# Side-chain swaps in a minibinder for ribonuclease H

The target is bacterial ribonuclease H: MKEVTIYTDGACSGNPGPGGWGAVLIYGDKRKELSGAEPSTTNQRMEITAAIAALRVLKEPCRVHLYSDSAYLVNAFRQGWLARWERNGWLTVKKQPVENQDLWRELLQVASRHQVEWLKVKGHSDNPENNRCDELARAAIAALRRQEIPSS

The starting minibinder is: GEYTAIDEWPYKTKRKAEKAYEVAKVLLERFERKIKLNLTTYLYIQKRGRFYYLVQKLYVLSELTFHEVIQKAEPFLDELDFEVSKFQR

In silico complex, binder last:
């Protein structure tokens, strides 16, 4: 099974507002960087989207070490939130619909093809790959804002 | 949406990077003729320390999702990686 290290990060100007995401994939001596942006989104949605995008480009089952500074993303797996939500019909303890279900379901689907270890990076540390993901996300937002494509 | 993908390959010599560049250039010309996406590709060699990197950047502006863009591009990206990686050894 191939071993892949993935770093992801999301950024957003507001809630909702313009947001972007970045991912860096490292496998052997190869490196891939991905990014994208959306005009009206949230930081939580961009964090999940980055992980989806990174896992989706893997062509075969991999052993994945996925690093994120998002407790929201990492704890959903490590603390069993997703397993609980699948059992209870995607409801919070106050019986409200869980936010971002569309993205969580998609993430579960793409992650199920791999052996994923979800790892927390301490926010804004000296980790150069996490810093690169932040840079990619912010560059994507900046590029989106420079486009003359109107919001419809 | 707006999507960017950057792929990088290290080579020990300039000559190997240049061989990979020429193969990638031919593949990119074929890809651009065949795919129906609003895309721009960039291809260049950059020296970083003692290695020469072939860098390929794909920029896409499309109404499609990231997943749909990647599905359309995946066969080309796989062929590109396979062919340029031959010059790393």
């Amino acid at each position: 099974m191939k071993e892949v290290t993935i770093y992801t990060d999301g950024a957003c100007s507001g809630n909702p507002g313009p947001g972007g995401w970045g991912a860096v994939l490292i496998y052997g001596d190869k490196r891939k960087e991905l990014s994208g942006a959306e005009p009206s989104t949230t930081n939580q949605r961009m964090e999940i989207t980055a992980a989806i995008a990174a896992l989706r480009v893997l062509k075969e089952p991999c052993r994945v070490h996925l690093y994120s500074d998002s407790a929201y993303l990492v704890n959903a797996f490590r603390q069993g939130w997703l397993a609980r939500w699948e059992r209870n019909g995607w409801l919070t303890v106050k019986k409200q619909p869980v936010e971002n279900q569309d993205l969580w379901r998609e993430l579960l689907q793409v992650a199920s093809r791999h052996q994923v270890e979800w790892l927390k990076v301490k926010g804004h540390s000296d980790n150069p790959e996490n810093n690169r993901c932040d840079e990619l996300a912010r560059a994507a937002i900046a590029a989106l804002r420079r486009q003359e494509i109107p919001s419809s | 949406g707006e999507y960017t993908a950057i792929d990088e390959w290290p080579y020990k010599t300039k000559r190997k990077a240049e061989k990979a560049y020429e193969v990638a250039k031919v593949l990119l010309e074929r890809f651009e003729r065949k795919i129906k996406l609003n895309l721009t590709t960039y291809l260049y060699i950059q020296k970083r320390g003692r290695f020469y990197y072939l860098v390929q950047k794909l920029y896409v502006l499309s109404e499609l999702t990231f997943h749909e863009v990647i599905q359309k591009a995946e066969p080309f990206l796989d062929e590109l990686d396979f062919e340029v990686s031959k010059f790393q050894r």

Every structure here, and every gain, loss or lack of change, is a computational estimate rather than a measurement.

## Helix 2 and the neighboring strand

What does I70Y do in the binder's helix 2, where Ile70 only grazes target Val57?

It is predicted to improve binding greatly, and this mutant becomes the parent, the design on which further swaps are made. Tyr70 rests against target Val57 and hydrogen-bonds to target Lys32, although binder His67 loses its hydrogen bond to target Arg56. The long aromatic side chain probably fills space that isoleucine cannot reach.

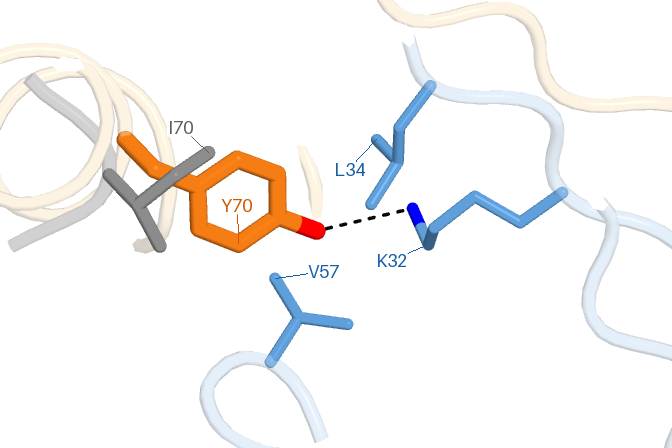
I70Y, with the old side chain in gray, the new one in orange, and target Lys32, Leu34 and Val57 in blue. Dashes in these pictures mark polar contacts in a single prediction; some don't hold up in repeat predictions, and the text doesn't count them.

What happens when Y70T replaces that tyrosine, the partner of target Lys32 and Val57?

Predicted affinity is far lower, so the parent keeps Tyr70. Thr70 makes no lasting contact with the target, and the return of binder His67's hydrogen bond does not compensate. Threonine also carries a hydroxyl, but seems too short to span the gap.

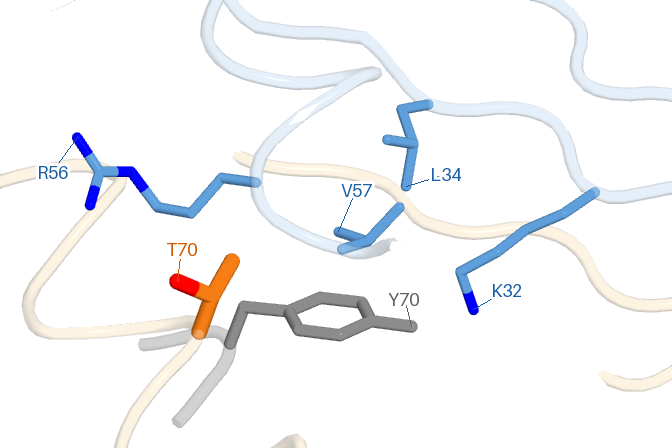
Y70T beside target Lys32, Leu34, Arg56 and Val57.

How does I6W fare in binder strand 1, where Ile6 lies against target Glu33 and pairs with its backbone?

The mutant underperforms badly in silico and is set aside. Trp6 retains the backbone hydrogen bond but not the packing, and nearby binder Glu8 loses its backbone bond to target Arg31. The bulky indole may distort the pairing between the binder and target strands.

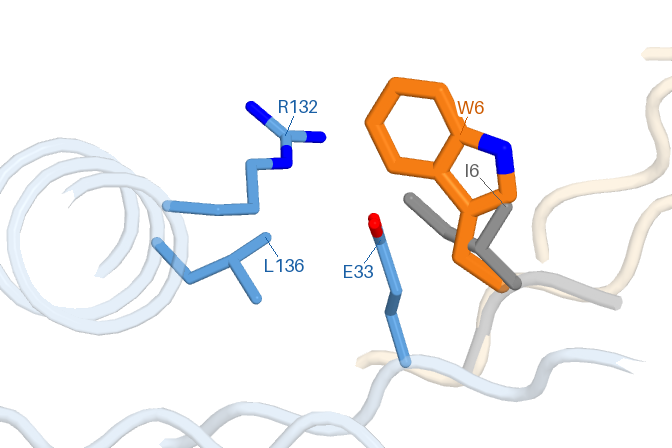
I6W with target Glu33, Arg132 and Leu136.

What about G1W at the tip of that strand, where Gly1 just brushes target Ala37?

Predicted binding is essentially unchanged, and Gly1 stays. Trp1 does settle against target Glu38 and Pro39, but contacts at a potentially mobile chain end may be worth little.

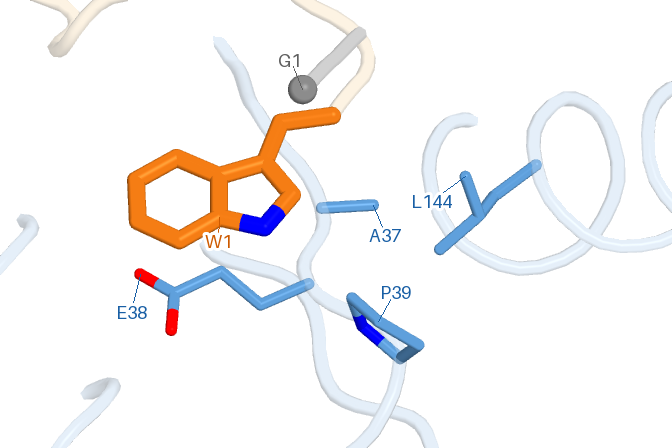
G1W near target Ala37, Glu38, Pro39 and Leu144.

Binder Tyr3, also in strand 1, makes only glancing contact with target Trp21, Ser35 and Gly36, so what follows from Y3N?

The swap is predicted to impair binding and is dropped. Asn3 touches the same residues just as lightly, so the contacts do not explain the loss. One possibility is that asparagine supports a strand conformation less well than tyrosine.

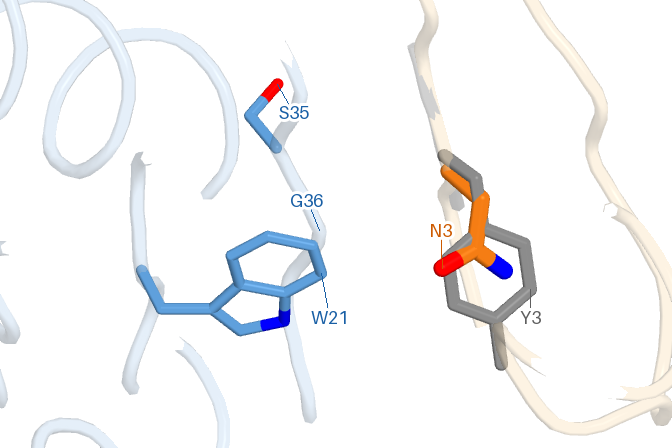
Y3N opposite target Trp21, Ser35 and Gly36.

Back in helix 2, binder His67 leans on target Arg56. What does H67S change?

Predicted affinity stays about level, and the parent keeps histidine. Ser67 still sits against target Arg56 and hydrogen-bonds to it and to target Glu106. Meanwhile, binder Glu8 loses a salt bridge to target Arg31, and binder Tyr70 loses its hydrogen bond to target Lys32. The gains and losses may cancel.

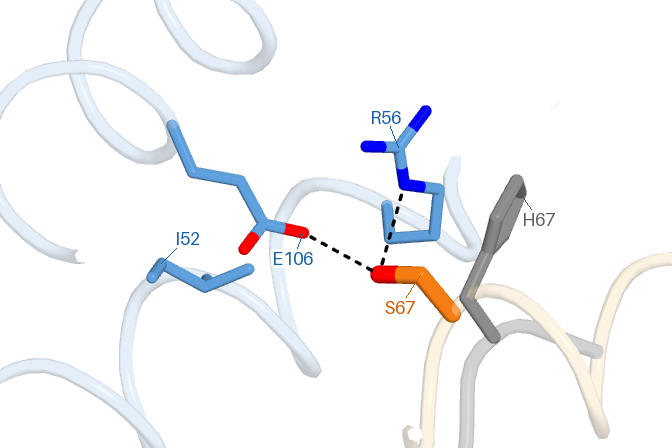
H67S with target Ile52, Arg56 and Glu106.

## Along the paired strands

What comes of D7G, given that binder Asp7 lies against target Lys32 and forms a salt bridge with it?

Predicted binding is sharply reduced, so Asp7 remains. The mutant adopts a different pose, in which Gly7 only skims target Glu33 and Leu34. Removing the charge pair while making the backbone more flexible probably unsettles strand 1.

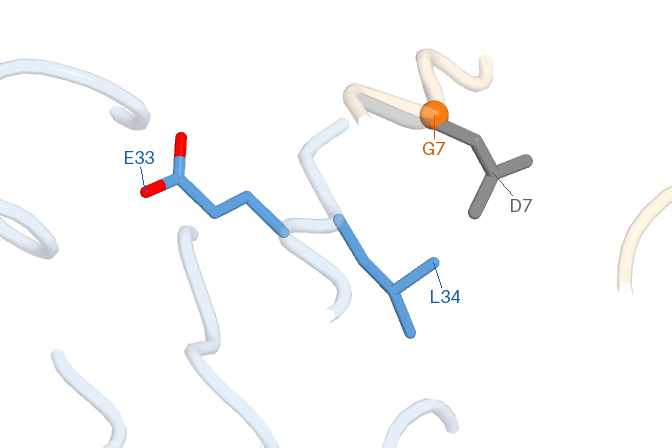
D7G near target Glu33 and Leu34, with the parent laid onto the mutant's pose.

How does A5K behave in the middle of strand 1, where Ala5 has faint contact with target Glu33 and Leu34?

It is predicted to impair binding severely and is not kept. The mutant cannot be placed reliably on the target, so its contacts are unknown. A long, charged side chain may simply not fit where alanine's methyl group sits.

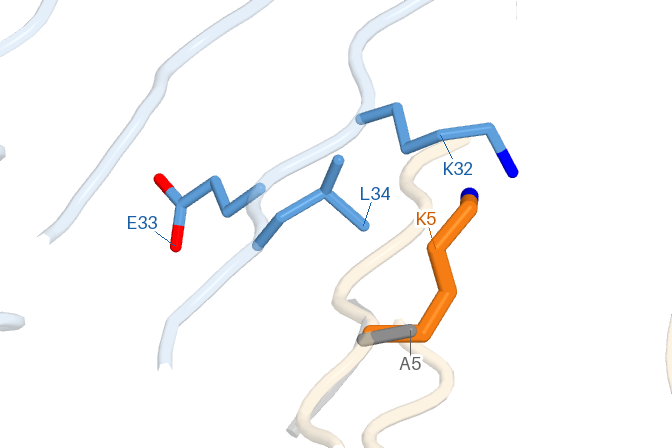
A5K laid onto the parent's pose, beside target Lys32, Glu33 and Leu34.

And Y3E, which puts an acid in place of the tyrosine skirting target Trp21, Ser35 and Gly36?

This mutant underperforms by a wide margin in silico, and Tyr3 stays. No trustworthy arrangement of the complex emerges. Taken with Y3N, the result suggests that this position prefers an aromatic, strand-favoring residue to a smaller polar one, particularly one with a negative charge.

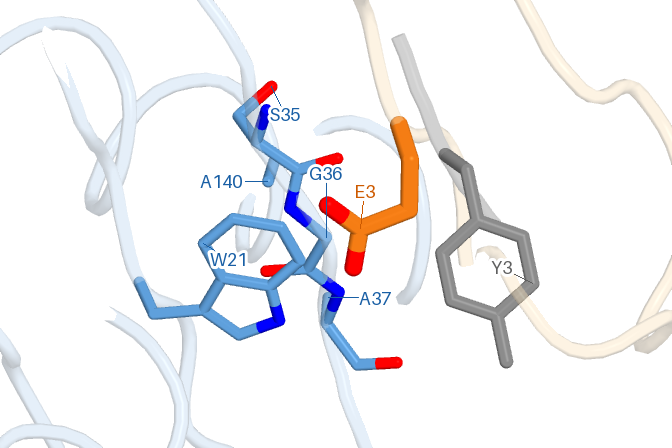
Y3E laid onto the parent's pose, with target Trp21, Ser35, Gly36, Ala37 and Ala140.

Binder Glu2 pairs with the backbone of target Ala37, rests on target Ala143 and Leu144, and hydrogen-bonds to the latter's backbone. What is the effect of E2V?

Predicted affinity is higher, making this mutant the parent. Val2 preserves the strand pairing and the packing and also reaches target Pro150, while binder Tyr3 settles onto target Gly36. A branched hydrophobic side chain likely suits this nonpolar patch better than a carboxylate does.

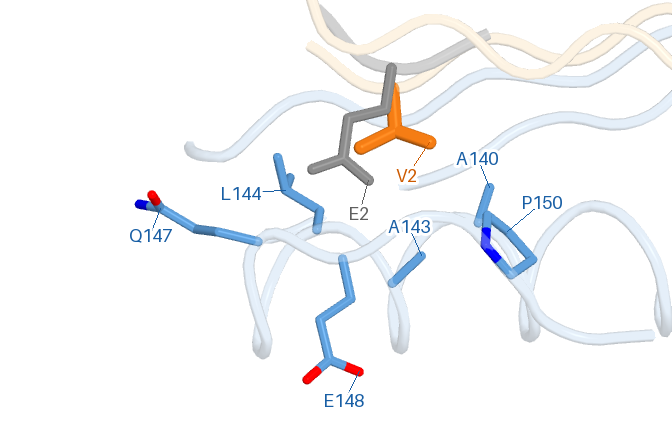
E2V among target Ala140, Ala143, Leu144 and Pro150.

## The binder's sheet and the contacts around it

What results from K57T+Y70V? In the parent, Lys57 of strand 3 hydrogen-bonds to the backbone of target Ser152, and Tyr70 engages target Lys32 and Val57.

Predicted binding is greatly reduced, and neither swap is carried forward. Thr57 has no persistent target contact, and Val70 hardly reaches target Val57. The result resembles Y70T, which makes the missing ring a plausible cause, but this mutant cannot separate the two swaps.

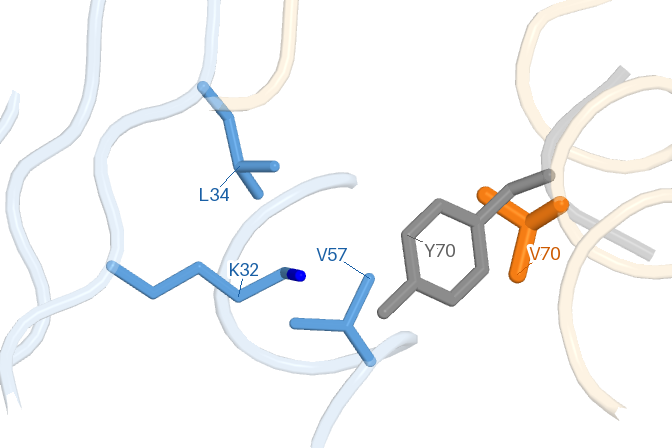
The Y70V swap with target Lys32, Leu34 and Val57.

In strand 1, binder Thr4 hydrogen-bonds to both the backbone and the side chain of target Ser35. Where does T4S lead?

The mutant outperforms the parent in silico and takes its place. Ser4 keeps the backbone pairing and the bond to the target's Ser35 side chain, but gives up the threonine side chain's bond to that backbone. These contacts offer no clear reason for the gain.

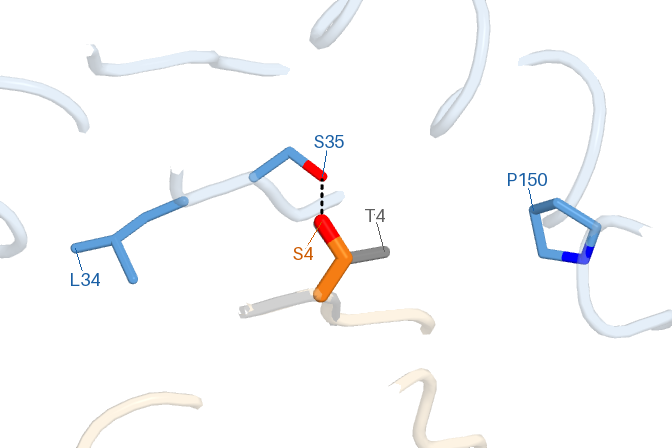
T4S near target Leu34, Ser35 and Pro150.

What does P10R+T40R do, when binder Pro10 in strand 1 rests on target Asp29 and binder Thr40 in strand 2 has no regular partner on the target?

Together the swaps are predicted to improve binding, and both enter the parent. Arg10 adds a salt bridge and a backbone hydrogen bond to target Asp29. Arg40 lies against Ile149 in the target's C-terminal tail, as binder Asn38 now does, and binder Tyr42 hydrogen-bonds to the backbone of target Ser152. Unlike proline, arginine has a backbone NH, which may help extend the strand pairing. The tail contacts could matter too, so neither swap can be credited alone.

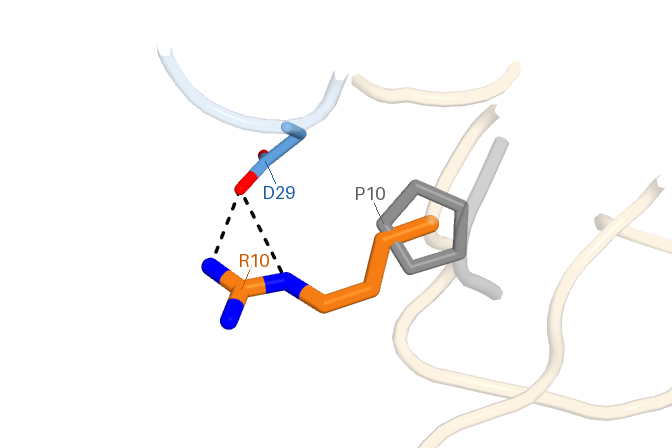
The P10R swap beside target Asp29.

Binder Ser85, in helix 2, hydrogen-bonds to target Lys30. How does S85T compare?

Predicted binding is about the same, so serine stays. Thr85 holds the hydrogen bond and adds packing against target Lys30, but binder Arg40 and Leu61 lose their packing on target Ile149, perhaps offsetting any benefit.

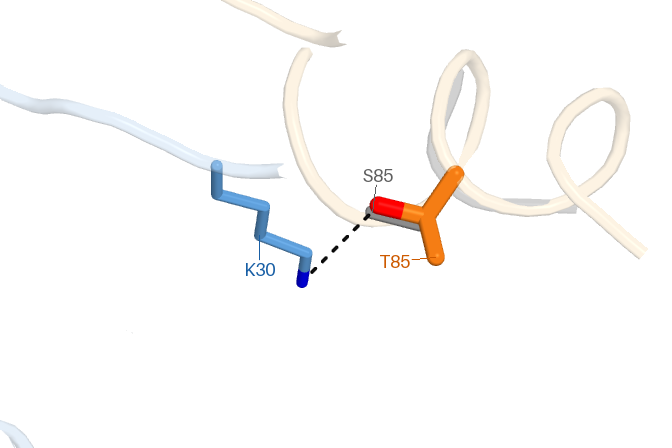
S85T next to target Lys30.

What if K57E reverses the charge of binder Lys57, which in this parent only grazes target Ser152?

Predicted affinity hardly moves, and the parent retains lysine. Glu57 finds no stable partner on the target. The position appears to contribute little, consistent with the loss of Tyr70 being the main problem in K57T+Y70V.

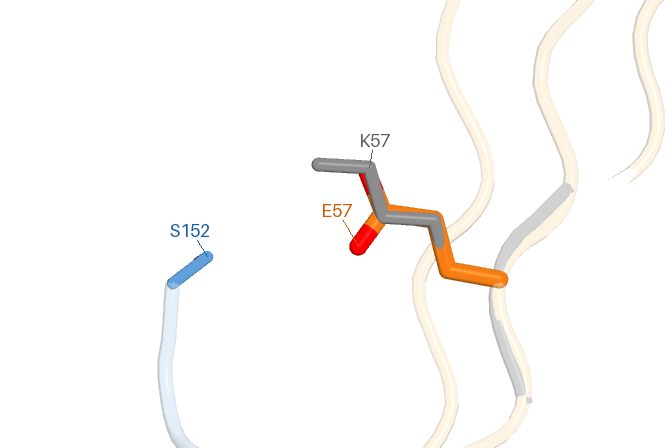
K57E near target Ser152.

How does V2I fare, where binder Val2 pairs with target Ala37 and nestles against target Ala143, Leu144 and Pro150?

It roughly matches the parent in silico, and Val2 is retained. Ile2 keeps these contacts except the one with target Pro150, while other binder contacts along the target's tail rearrange. Either branched hydrophobic residue seems adequate for this patch.

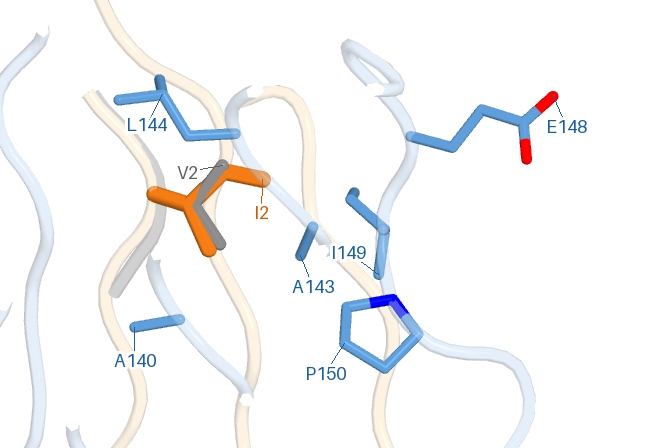
V2I among target Ala143, Leu144, Ile149 and Pro150.

## The interface as a whole

The best design overall carries E2V+S4 in place of Thr4, along with P10R+T40R and I70Y, and its predicted binding is far better than that of the start. Written in full, it is E2V+T4S+P10R+T40R+I70Y: GVYSAIDEWRYKTKRKAEKAYEVAKVLLERFERKIKLNLRTYLYIQKRGRFYYLVQKLYVLSELTFHEVYQKAEPFLDELDFEVSKFQR

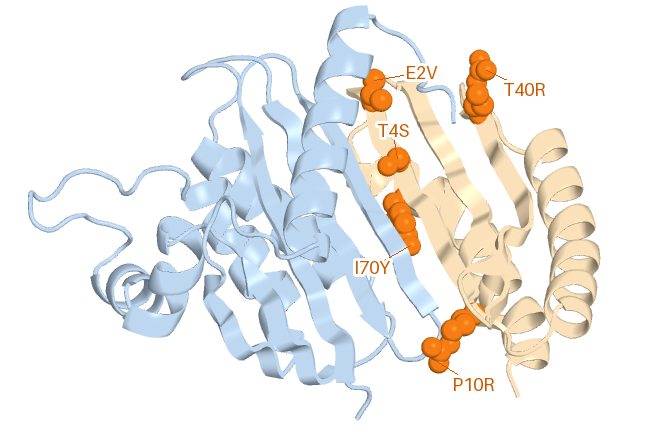
The whole complex, with the target in pale blue, the binder in pale orange, and side chains that differ from the start as orange spheres.

What does this target want from a binder?

The predictions favor a binder strand whose positions 2, 4, 6, 8 and 10 pair with the target backbone from Ala37 to Asp29. Along it, they prefer valine or isoleucine at 2, tyrosine at 3, serine at 4, a small alanine at 5, isoleucine at 6, and an aspartate at 7 facing target Lys32. Arginines at 10 and 40, tested only together, reach target Asp29 and Ile149.

In helix 2, the favored residue at 70 is tyrosine, long enough to meet target Val57 and Lys32. The model also places binder Phe66 against target Trp21, Leu34 and Ala53, and binder acids at 74, 78 and 81 against target Lys59 and Lys30, though no swap tests them. Binder positions 1, 57, 67 and 85 tolerate the single swaps tried. The predictions argue against shorter side chains at 70, asparagine or glutamate at 3, lysine at 5, tryptophan at 6 and glycine at 7.